# Designing a nanobody against a Pseudomonas NTF2 fold immunity protein

Target, an NTF2 fold immunity protein from Pseudomonas (possibly one domain of it): MKTETSKQVLIDFLTRMHHWEDAFYHKQEELDENGEDDSETVKEYKKQLEAIFEEFTINDSKNSERIIDMGCTFPTTYNPNDKIIPVEINDNEAVYLVEQSTGFKSTFRFTLTKSKETWFILKKERLTHNTTWARSTI

Starting binder, a nanobody of 115 residues: EVQLVESGGGLVQAGESLRLSCAASGSLSGLKEMGWYRQPPGKQREGVAAILGDGDKLYAESVKGRFAISKANAKNTVYLQMNSLRPEDTAVYYCKVQLIGATYWGQGTQVTVSS

Co-folded model of the target and the binder:
Amino acid sequence: MKTETSKQVLIDFLTRMHHWEDAFYHKQEELDENGEDDSETVKEYKKQLEAIFEEFTINDSKNSERIIDMGCTFPTTYNPNDKIIPVEINDNEAVYLVEQSTGFKSTFRFTLTKSKETWFILKKERLTHNTTWARSTI
Amino acid sequence: EVQLVESGGGLVQAGESLRLSCAASGSLSGLKEMGWYRQPPGKQREGVAAILGDGDKLYAESVKGRFAISKANAKNTVYLQMNSLRPEDTAVYYCKVQLIGATYWGQGTQVTVSS
């Protein structure tokens, strides 16, 4: 488990986030349609998101923004059919492009780093319309 | 806490233009995205155009060069200028506002483009 490749870690993260995004979005839609309070649901899903980020990302205040901003869309930001393209893979750093299969079909750039033999996501960036890279909330 | 009022939809001929407006009331502190999604008949909702919190603009490939998104900050209003409309642009268009901790959707406005 802890010896997974950087690509497999990224795939697992995208898959886990896809399911979390889908479940949270639809649960919130259900509560809203029924006129129900969402405070317990938000608390539950925040705890799940914190666990995902602890497992997959470097502990950094910039990476914690998603836990504060739990907003989800439909289609989800991350999807099982997203194309993963390696850019550079070294002993301690790996860079991948992730091409969204749905939505705006943005291109993200994920940088992973190895810490104590385990790969973690260091940062995410988005390709802008000016063909530059801007920091993007994971 | 945020209320969205959409306007500007309707029935037009192919090649014509429409301008959609979405006015947001309430506080927009922590704005992550304002934009437009659409749901064509029998299809999934898809992104059309958005302005992100850093000011960057996103467009679906199918609308690049034809649609332009803009924002009037003093009015908390986002606009979608839709030029050179095609029958394929027929859909219910939804305004989206995403803040830290919350996502809001409008009720939708029908855009129908006849040949």

The target's site includes Tyr25, Gln28 and Asp32 in helices, Arg126 and Thr128 in strands, and the loop residues Asp69 to Pro75, Thr102 to Phe104, Ser106 and His129. Numbering is sequential along each chain and follows no antibody scheme.

All structures and binding outcomes here come from computation, and none has been measured. Each candidate is made from the working design, the best so far, and compared with it. At first this is the starting nanobody, which cannot be placed reliably on the target.

## L58F

What happens when the binder's Leu58, in CDR2, becomes phenylalanine?

Result: The candidate is predicted to bind worse. The side chain grows larger and aromatic, but neither version has a dependable placement, so contacts cannot explain the difference. Leu58 stays.

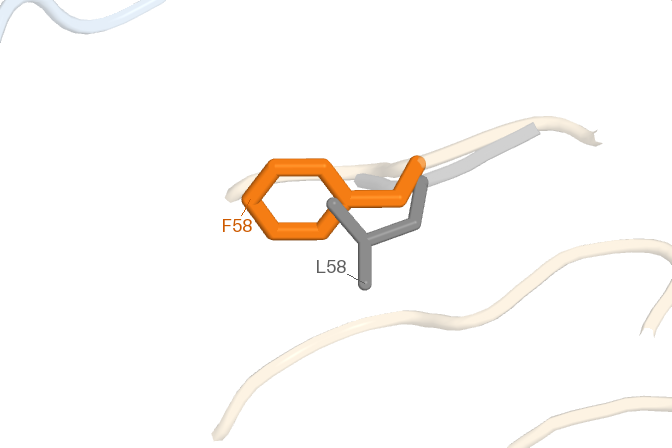
L58F, with the old binder laid onto the new pose and no target residue near enough to draw; close-ups show old side chains in gray, new ones in orange and target residues in blue. Throughout, dashed lines are the polar contacts of just the one model drawn; the description keeps to bonds found in a majority of the models.

## D56S

How does serine compare with the binder's Asp56, also in CDR2?

Result: A weaker binder is expected. The substitution removes a negative charge, though with both binding modes uncertain, no particular contact can be blamed. It is not kept.

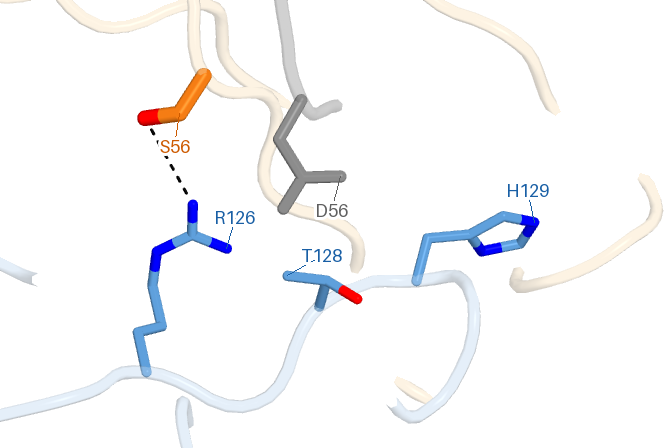
D56S beside the target's Arg126, Thr128 and His129.

## E33Y + D56N

What if the binder's Glu33 in CDR1 becomes tyrosine and Asp56 becomes asparagine?

Result: The pair is predicted to be damaging. Both acidic side chains become neutral, and again there is no trustworthy complex to interpret. The starting nanobody remains the working design.

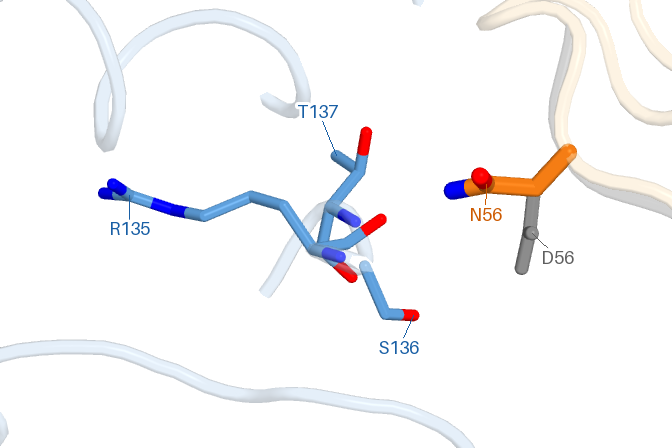
D56N near the target's Arg135, Ser136 and Thr137, with the old binder laid onto the new pose.

## G101F + A102K

What comes of replacing the binder's small CDR3 residues Gly101 and Ala102 with phenylalanine and lysine?

Result: The modelled interface improves, and a credible binding mode emerges. Lys102 rests against the target's Asp32 and forms a salt bridge with it, while Phe101 only grazes the target's Gln28 and Gly71. A long, positive side chain suits an acidic partner and may help anchor the loop, but the two substitutions share the credit. Both are carried forward.

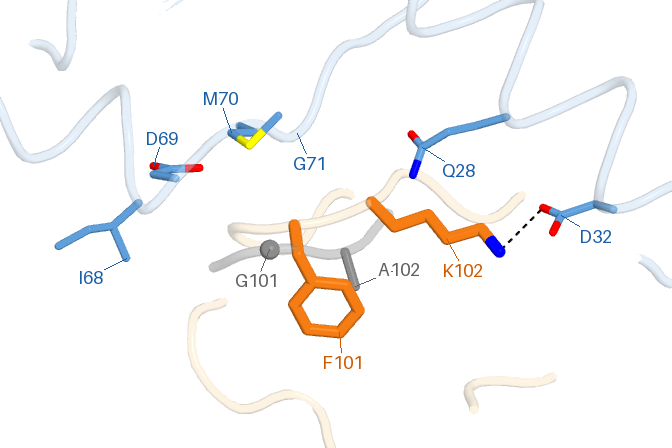
G101F + A102K with the target's Gln28, Asp32 and Ile68 to Gly71.

## Y59Q

How does glutamine fare in place of the binder's Tyr59 in CDR2?

Result: This substitution is predicted to be advantageous. The aromatic ring and the flexible amide that replaces it both make only glancing contact with the target's Phe104, so the contacts leave the gain unexplained. Gln59 joins the working design.

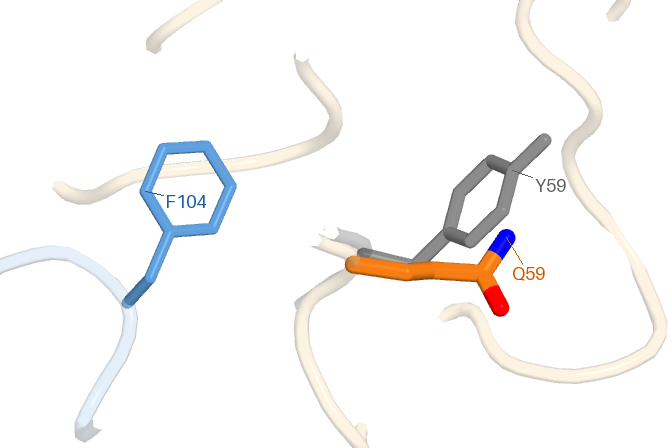
Y59Q next to the target's Phe104.

## L58F

What does phenylalanine at binder position 58 do in the present working design?

Result: The modelled interaction gets much weaker. Leu58 lies against the target's Phe104, and with phenylalanine the binder can no longer be placed with confidence. Both side chains are hydrophobic, so shape is a likely cause: the rigid ring may not fit where leucine does. Leu58 is retained.

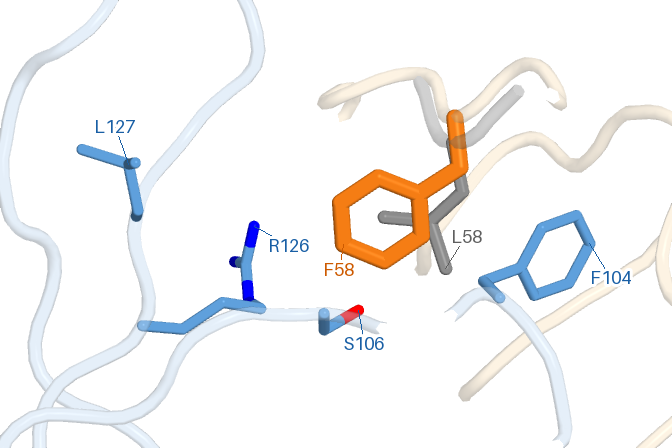
L58F among the target's Phe104, Ser106, Arg126 and Leu127.

## D56Y + K102A

What follows when the binder's Asp56 becomes tyrosine and Lys102 returns to alanine?

Result: The candidate is predicted to bind far worse, and its placement becomes uncertain. In the working design, Asp56 sits against the target's Arg126 and Thr128, forming a salt bridge to Arg126 and hydrogen bonding to His129. Lys102 pairs with the target's Asp32. Neither replacement is charged, so CDR2 and CDR3 may both lose an anchor. Neither is adopted.

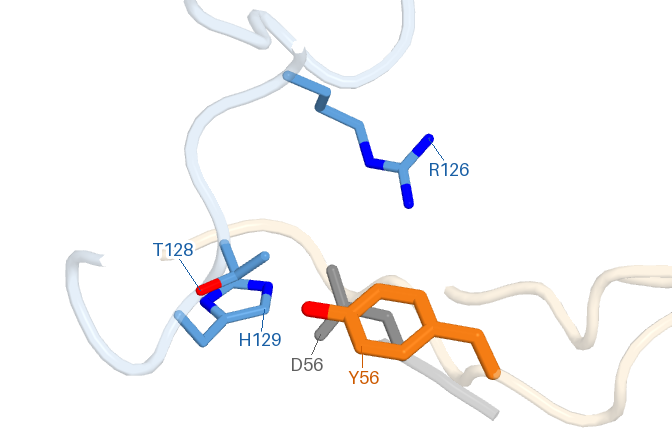
D56Y with the target's Arg126, Thr128 and His129.

## K32F + I100K

What is the effect of phenylalanine for the binder's Lys32 in CDR1, with lysine for Ile100 in CDR3?

Result: The modelled interface deteriorates sharply, leaving no reliable binding mode. Both original residues lie against the target's Asp69, Lys32 also forming a salt bridge. The backbone of Ile100 hydrogen bonds to that of the target's Met70 and Gly71. Moving the positive charge into CDR3 might disturb this pairing, although the substitutions cannot be judged separately. The working design stands.

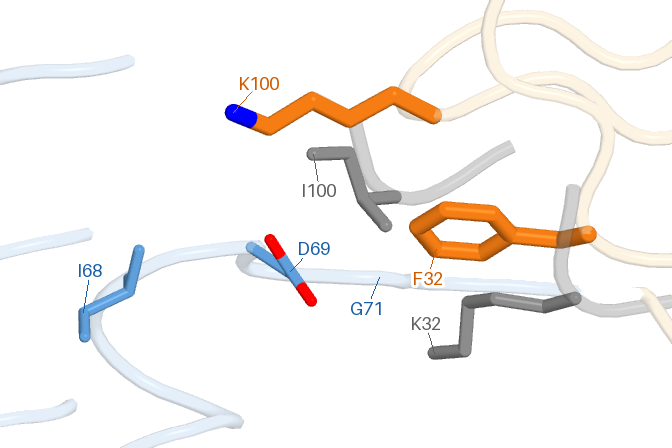
K32F + I100K near the target's Ile68, Asp69 and Gly71.

## D56S + F101L

How does the binder respond to serine at position 56 together with leucine at 101?

Result: The pair is predicted to be tolerated, with little net change. Ser56 merely brushes the target's Arg126, giving up the salt bridge and hydrogen bonding of Asp56. The binder's Leu52 and Asp54 also lose their hold on Arg126, though Leu58 gains contact with it.

In CDR3, Phe101 only skims the target, whereas Leu101 nestles against its Met70 and makes a backbone hydrogen bond to its Gln28. The binder's Gln98 also gains a hydrogen bond to the target's Gly71 backbone. These gains may offset the CDR2 losses, but the candidate is not carried forward.

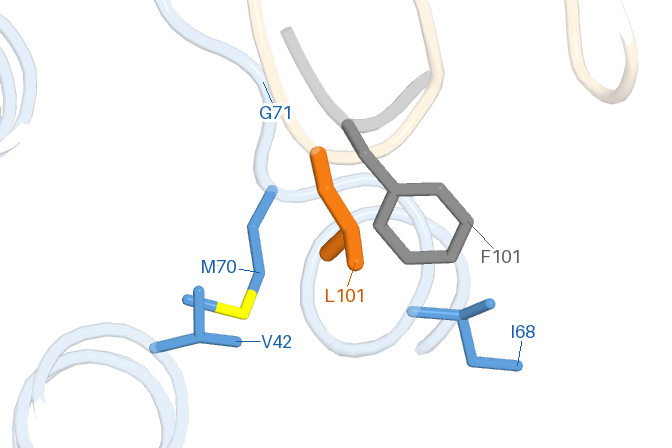
F101L with the target's Val42, Ile68, Met70 and Gly71.

## K96I

What if the binder's Lys96, at the base of CDR3, becomes isoleucine?

Result: The modelled interaction gets weaker. Lys96 hydrogen bonds to the target's Thr73, which the shorter, nonpolar isoleucine hardly reaches. Against the target's Arg126, the binder's Leu52 and Asp56 lose packing while Leu58 gains it, and the binder's Trp105 settles against the target's Tyr25. The lost hydrogen bond plausibly contributes to the decline. Lys96 stays.

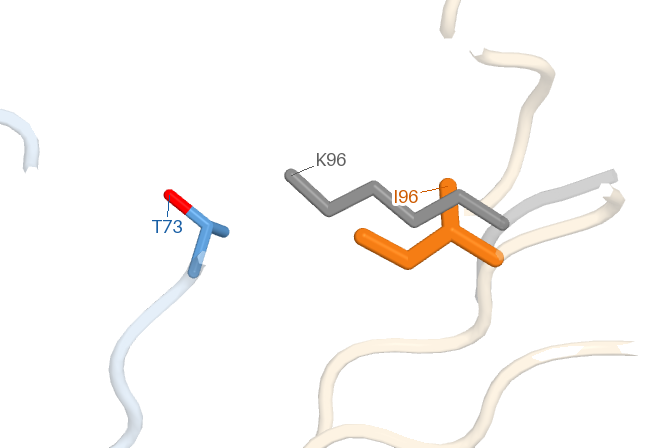
K96I beside the target's Thr73.

## Q59Y + K102G

What happens when binder position 59 returns to tyrosine and Lys102 becomes glycine?

Result: A much weaker binder is expected, with no dependable placement. Gln59 has only slight contact with the target's Phe104, but glycine cannot replace the salt bridge from Lys102 to the target's Asp32. Tyr59 was compatible with a credible complex earlier, which points toward the lysine's loss, though reversing a favorable substitution may add to the cost. Both are discarded.

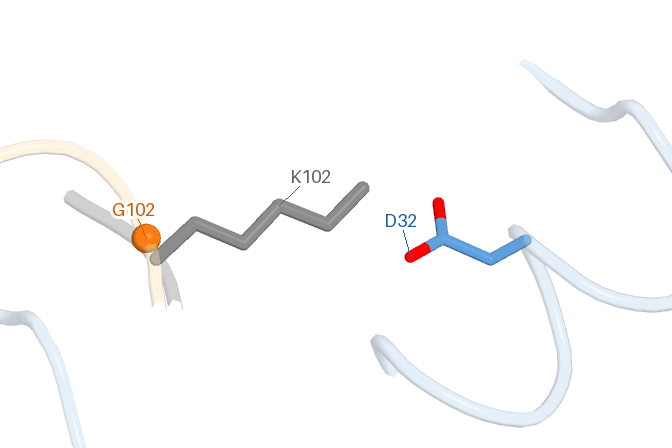
K102G near the target's Asp32, with the variant laid onto the earlier design's pose.

## T103I

How does isoleucine compare with the binder's Thr103 in CDR3?

Result: The substitution is predicted to be damaging. Thr103 hydrogen bonds to the backbone of the target's Cys72. Isoleucine lacks the hydroxyl and instead leans on the target's Tyr25 and Thr73. The binder's Gln98 picks up a hydrogen bond to the Cys72 backbone, and its Phe101 gains packing against the target's Met70, but Ile100 loses its backbone bond to Met70. The added contacts apparently do not repay the losses, and Thr103 is kept.

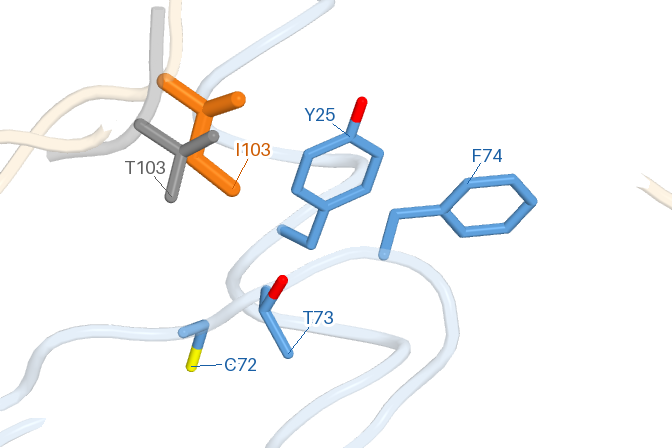
T103I among the target's Tyr25, Cys72, Thr73 and Phe74.

## K57T + I100V

What comes of shortening the binder's Lys57 in CDR2 to threonine and Ile100 to valine?

Result: The candidate is predicted to bind better. Thr57, like the lysine, only grazes the target's His129. Val100 keeps isoleucine's branched shape, its contact with the target's Asp69 and its backbone hydrogen bond to Gly71, but not the one to Met70. The binder's Lys32 also loses its packing and salt bridge with Asp69. These contacts do not account for the improvement, and neither substitution can be credited alone. Both enter the working design.

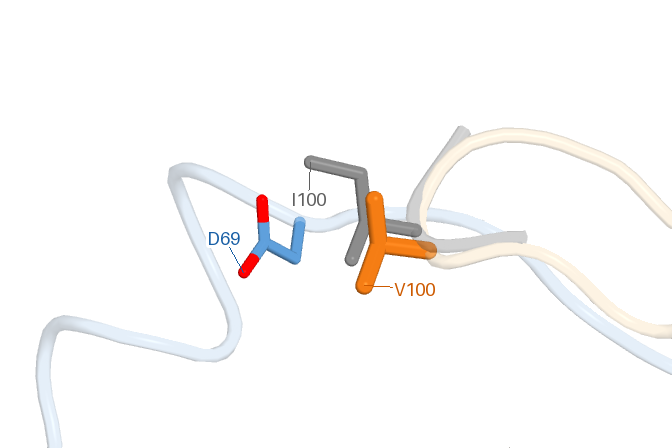
I100V next to the target's Asp69.

## D56Y + T57L

How do tyrosine and leucine fare at the binder's neighboring CDR2 positions 56 and 57?

Result: The modelled interface deteriorates greatly. Tyr56 preserves aspartate's packing against the target's Arg126, Thr128 and His129, and the hydrogen bond to the His129 backbone. It loses the salt bridge to Arg126 and the hydrogen bond to the His129 side chain. Leu57 has no lasting contact, where threonine brushed His129.

The binder's Leu52 and Asp54 also let go of Arg126. Its Lys32, Gln98 and Phe101 gain contacts with the target's Asp69, Gly71 and Gln28, respectively, but these seem insufficient to make up for the losses around the arginine. The pair is dropped.

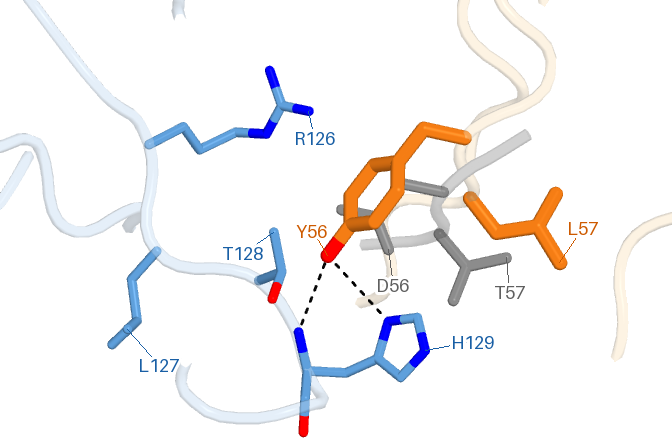
D56Y + T57L with the target's Arg126, Leu127, Thr128 and His129.

## Q98T + T103I

What if the binder's CDR3 takes threonine for Gln98 and isoleucine for Thr103?

Result: This candidate is expected to be a far weaker binder. Gln98 lightly touches the target's Gly71 and Thr73, while the shorter threonine makes no steady contact. Ile103 again trades the hydrogen bond to the target's Cys72 backbone for packing, here against Tyr25, Cys72 and Thr73. With T103I alone, Gln98 bonded to that backbone instead, and the absence of this substitute may deepen the loss.

The binder's Asp56 also loses its bond to the target's His129 backbone, while Lys32 regains its salt bridge with Asp69 and Phe101 engages Gln28 and Met70. The working design is unchanged.

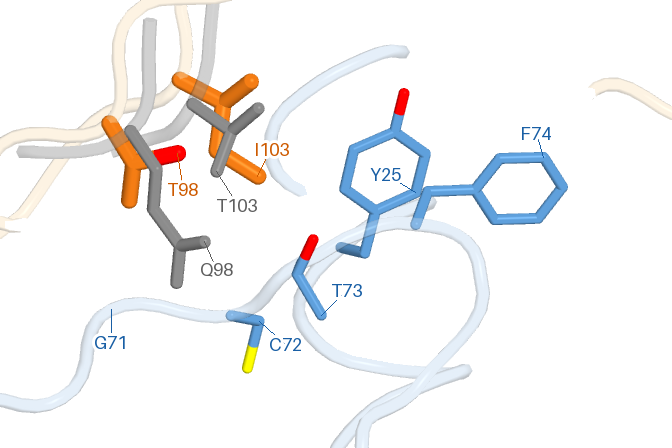
Q98T + T103I among the target's Tyr25 and Gly71 to Phe74.

## A50P + D56E

What is the effect of proline for the binder's Ala50 and glutamate for Asp56, both in CDR2?

Result: The combination is predicted to be severely damaging, and the binding mode becomes uncertain. Ala50 sits against the target's Phe104, and proline could distort the backbone there. Glutamate keeps the charge of Asp56, but its extra length may suit the target's Arg126, Thr128 and His129 poorly. Either could be responsible, and neither is kept.

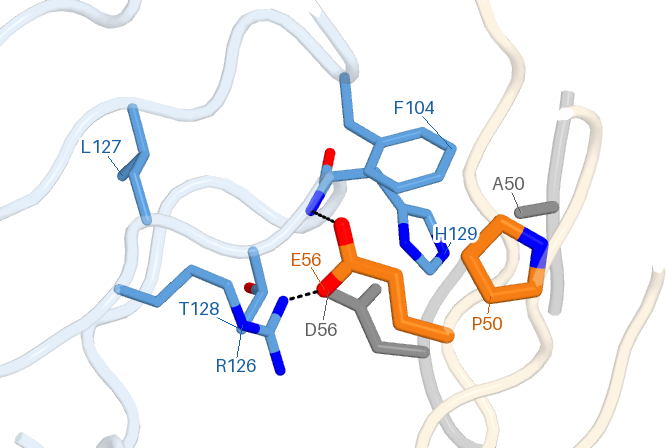
A50P + D56E with the target's Phe104 and Arg126 to His129.

## L52I + L58R

What follows when the binder's CDR2 residues Leu52 and Leu58 become isoleucine and arginine?

Result: The modelled interaction gets far weaker, with no reliable placement. Leu52 rests against the target's Arg126, and Leu58 against its Phe104. Isoleucine branches closer to the backbone, while arginine puts a long, positive side chain at a hydrophobic contact near Arg126. Poor fit or repulsion could contribute. Both leucines stay.

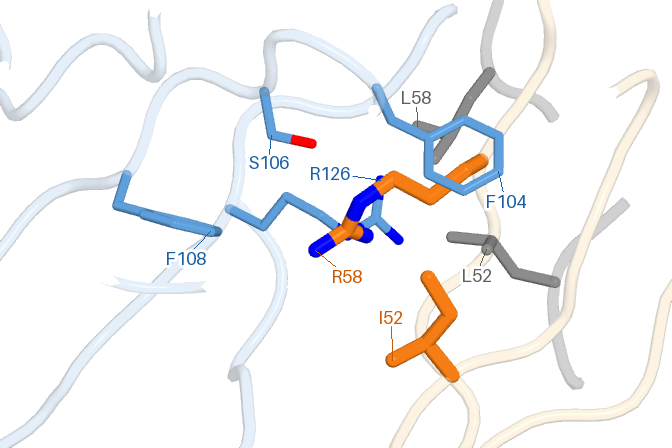
L52I + L58R among the target's Phe104, Ser106, Phe108 and Arg126.

## The final design

The best design overall carries K57T + Y59Q + I100V + G101F + A102K. It is predicted to bind far better than the starting nanobody, with a confidently modelled interface.

Final sequence: EVQLVESGGGLVQAGESLRLSCAASGSLSGLKEMGWYRQPPGKQREGVAAILGDGDTLQAESVKGRFAISKANAKNTVYLQMNSLRPEDTAVYYCKVQLVFKTYWGQGTQVTVSS

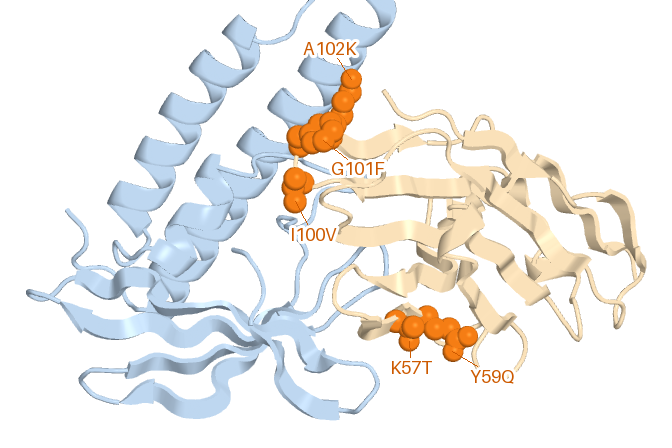
The final complex, with the target pale blue, the binder pale orange and side chains that differ from the start as orange spheres.

## What this target wants from a binder

In CDR3, the predictions favor a positive side chain at 102 for the target's Asp32, and hydrogen bonding from Lys96 to the target's Thr73 and from Thr103 to its Cys72 backbone. A branched, nonpolar residue at 100 lies against the target's Asp69 and pairs backbones with Gly71. The framework's Trp105 hydrogen bonds to the target's Tyr25.

Around the target's Phe104, the favored arrangement uses the binder's Ala50, Leu58 and framework Tyr37, with the backbone of binder Gly47 bonded to that of target Gly103. The target's Arg126 is met by the binder's Leu52 and the acidic Asp54 and Asp56, the latter also hydrogen bonding to His129. Asp56 appears preferred but not indispensable, since serine is tolerated alongside F101L. Gln59 is favored over tyrosine for reasons the contacts do not reveal.

The predictions argue against phenylalanine at 58 and isoleucine at 96 or 103, each tested alone. Evidence against tyrosine at 56, arginine at 58, proline at 50, lysine at 100 or losing Lys102 comes only from paired substitutions. Overall, they favor keeping well-matched charges and hydrogen bonds over exchanging them for more hydrophobic contact.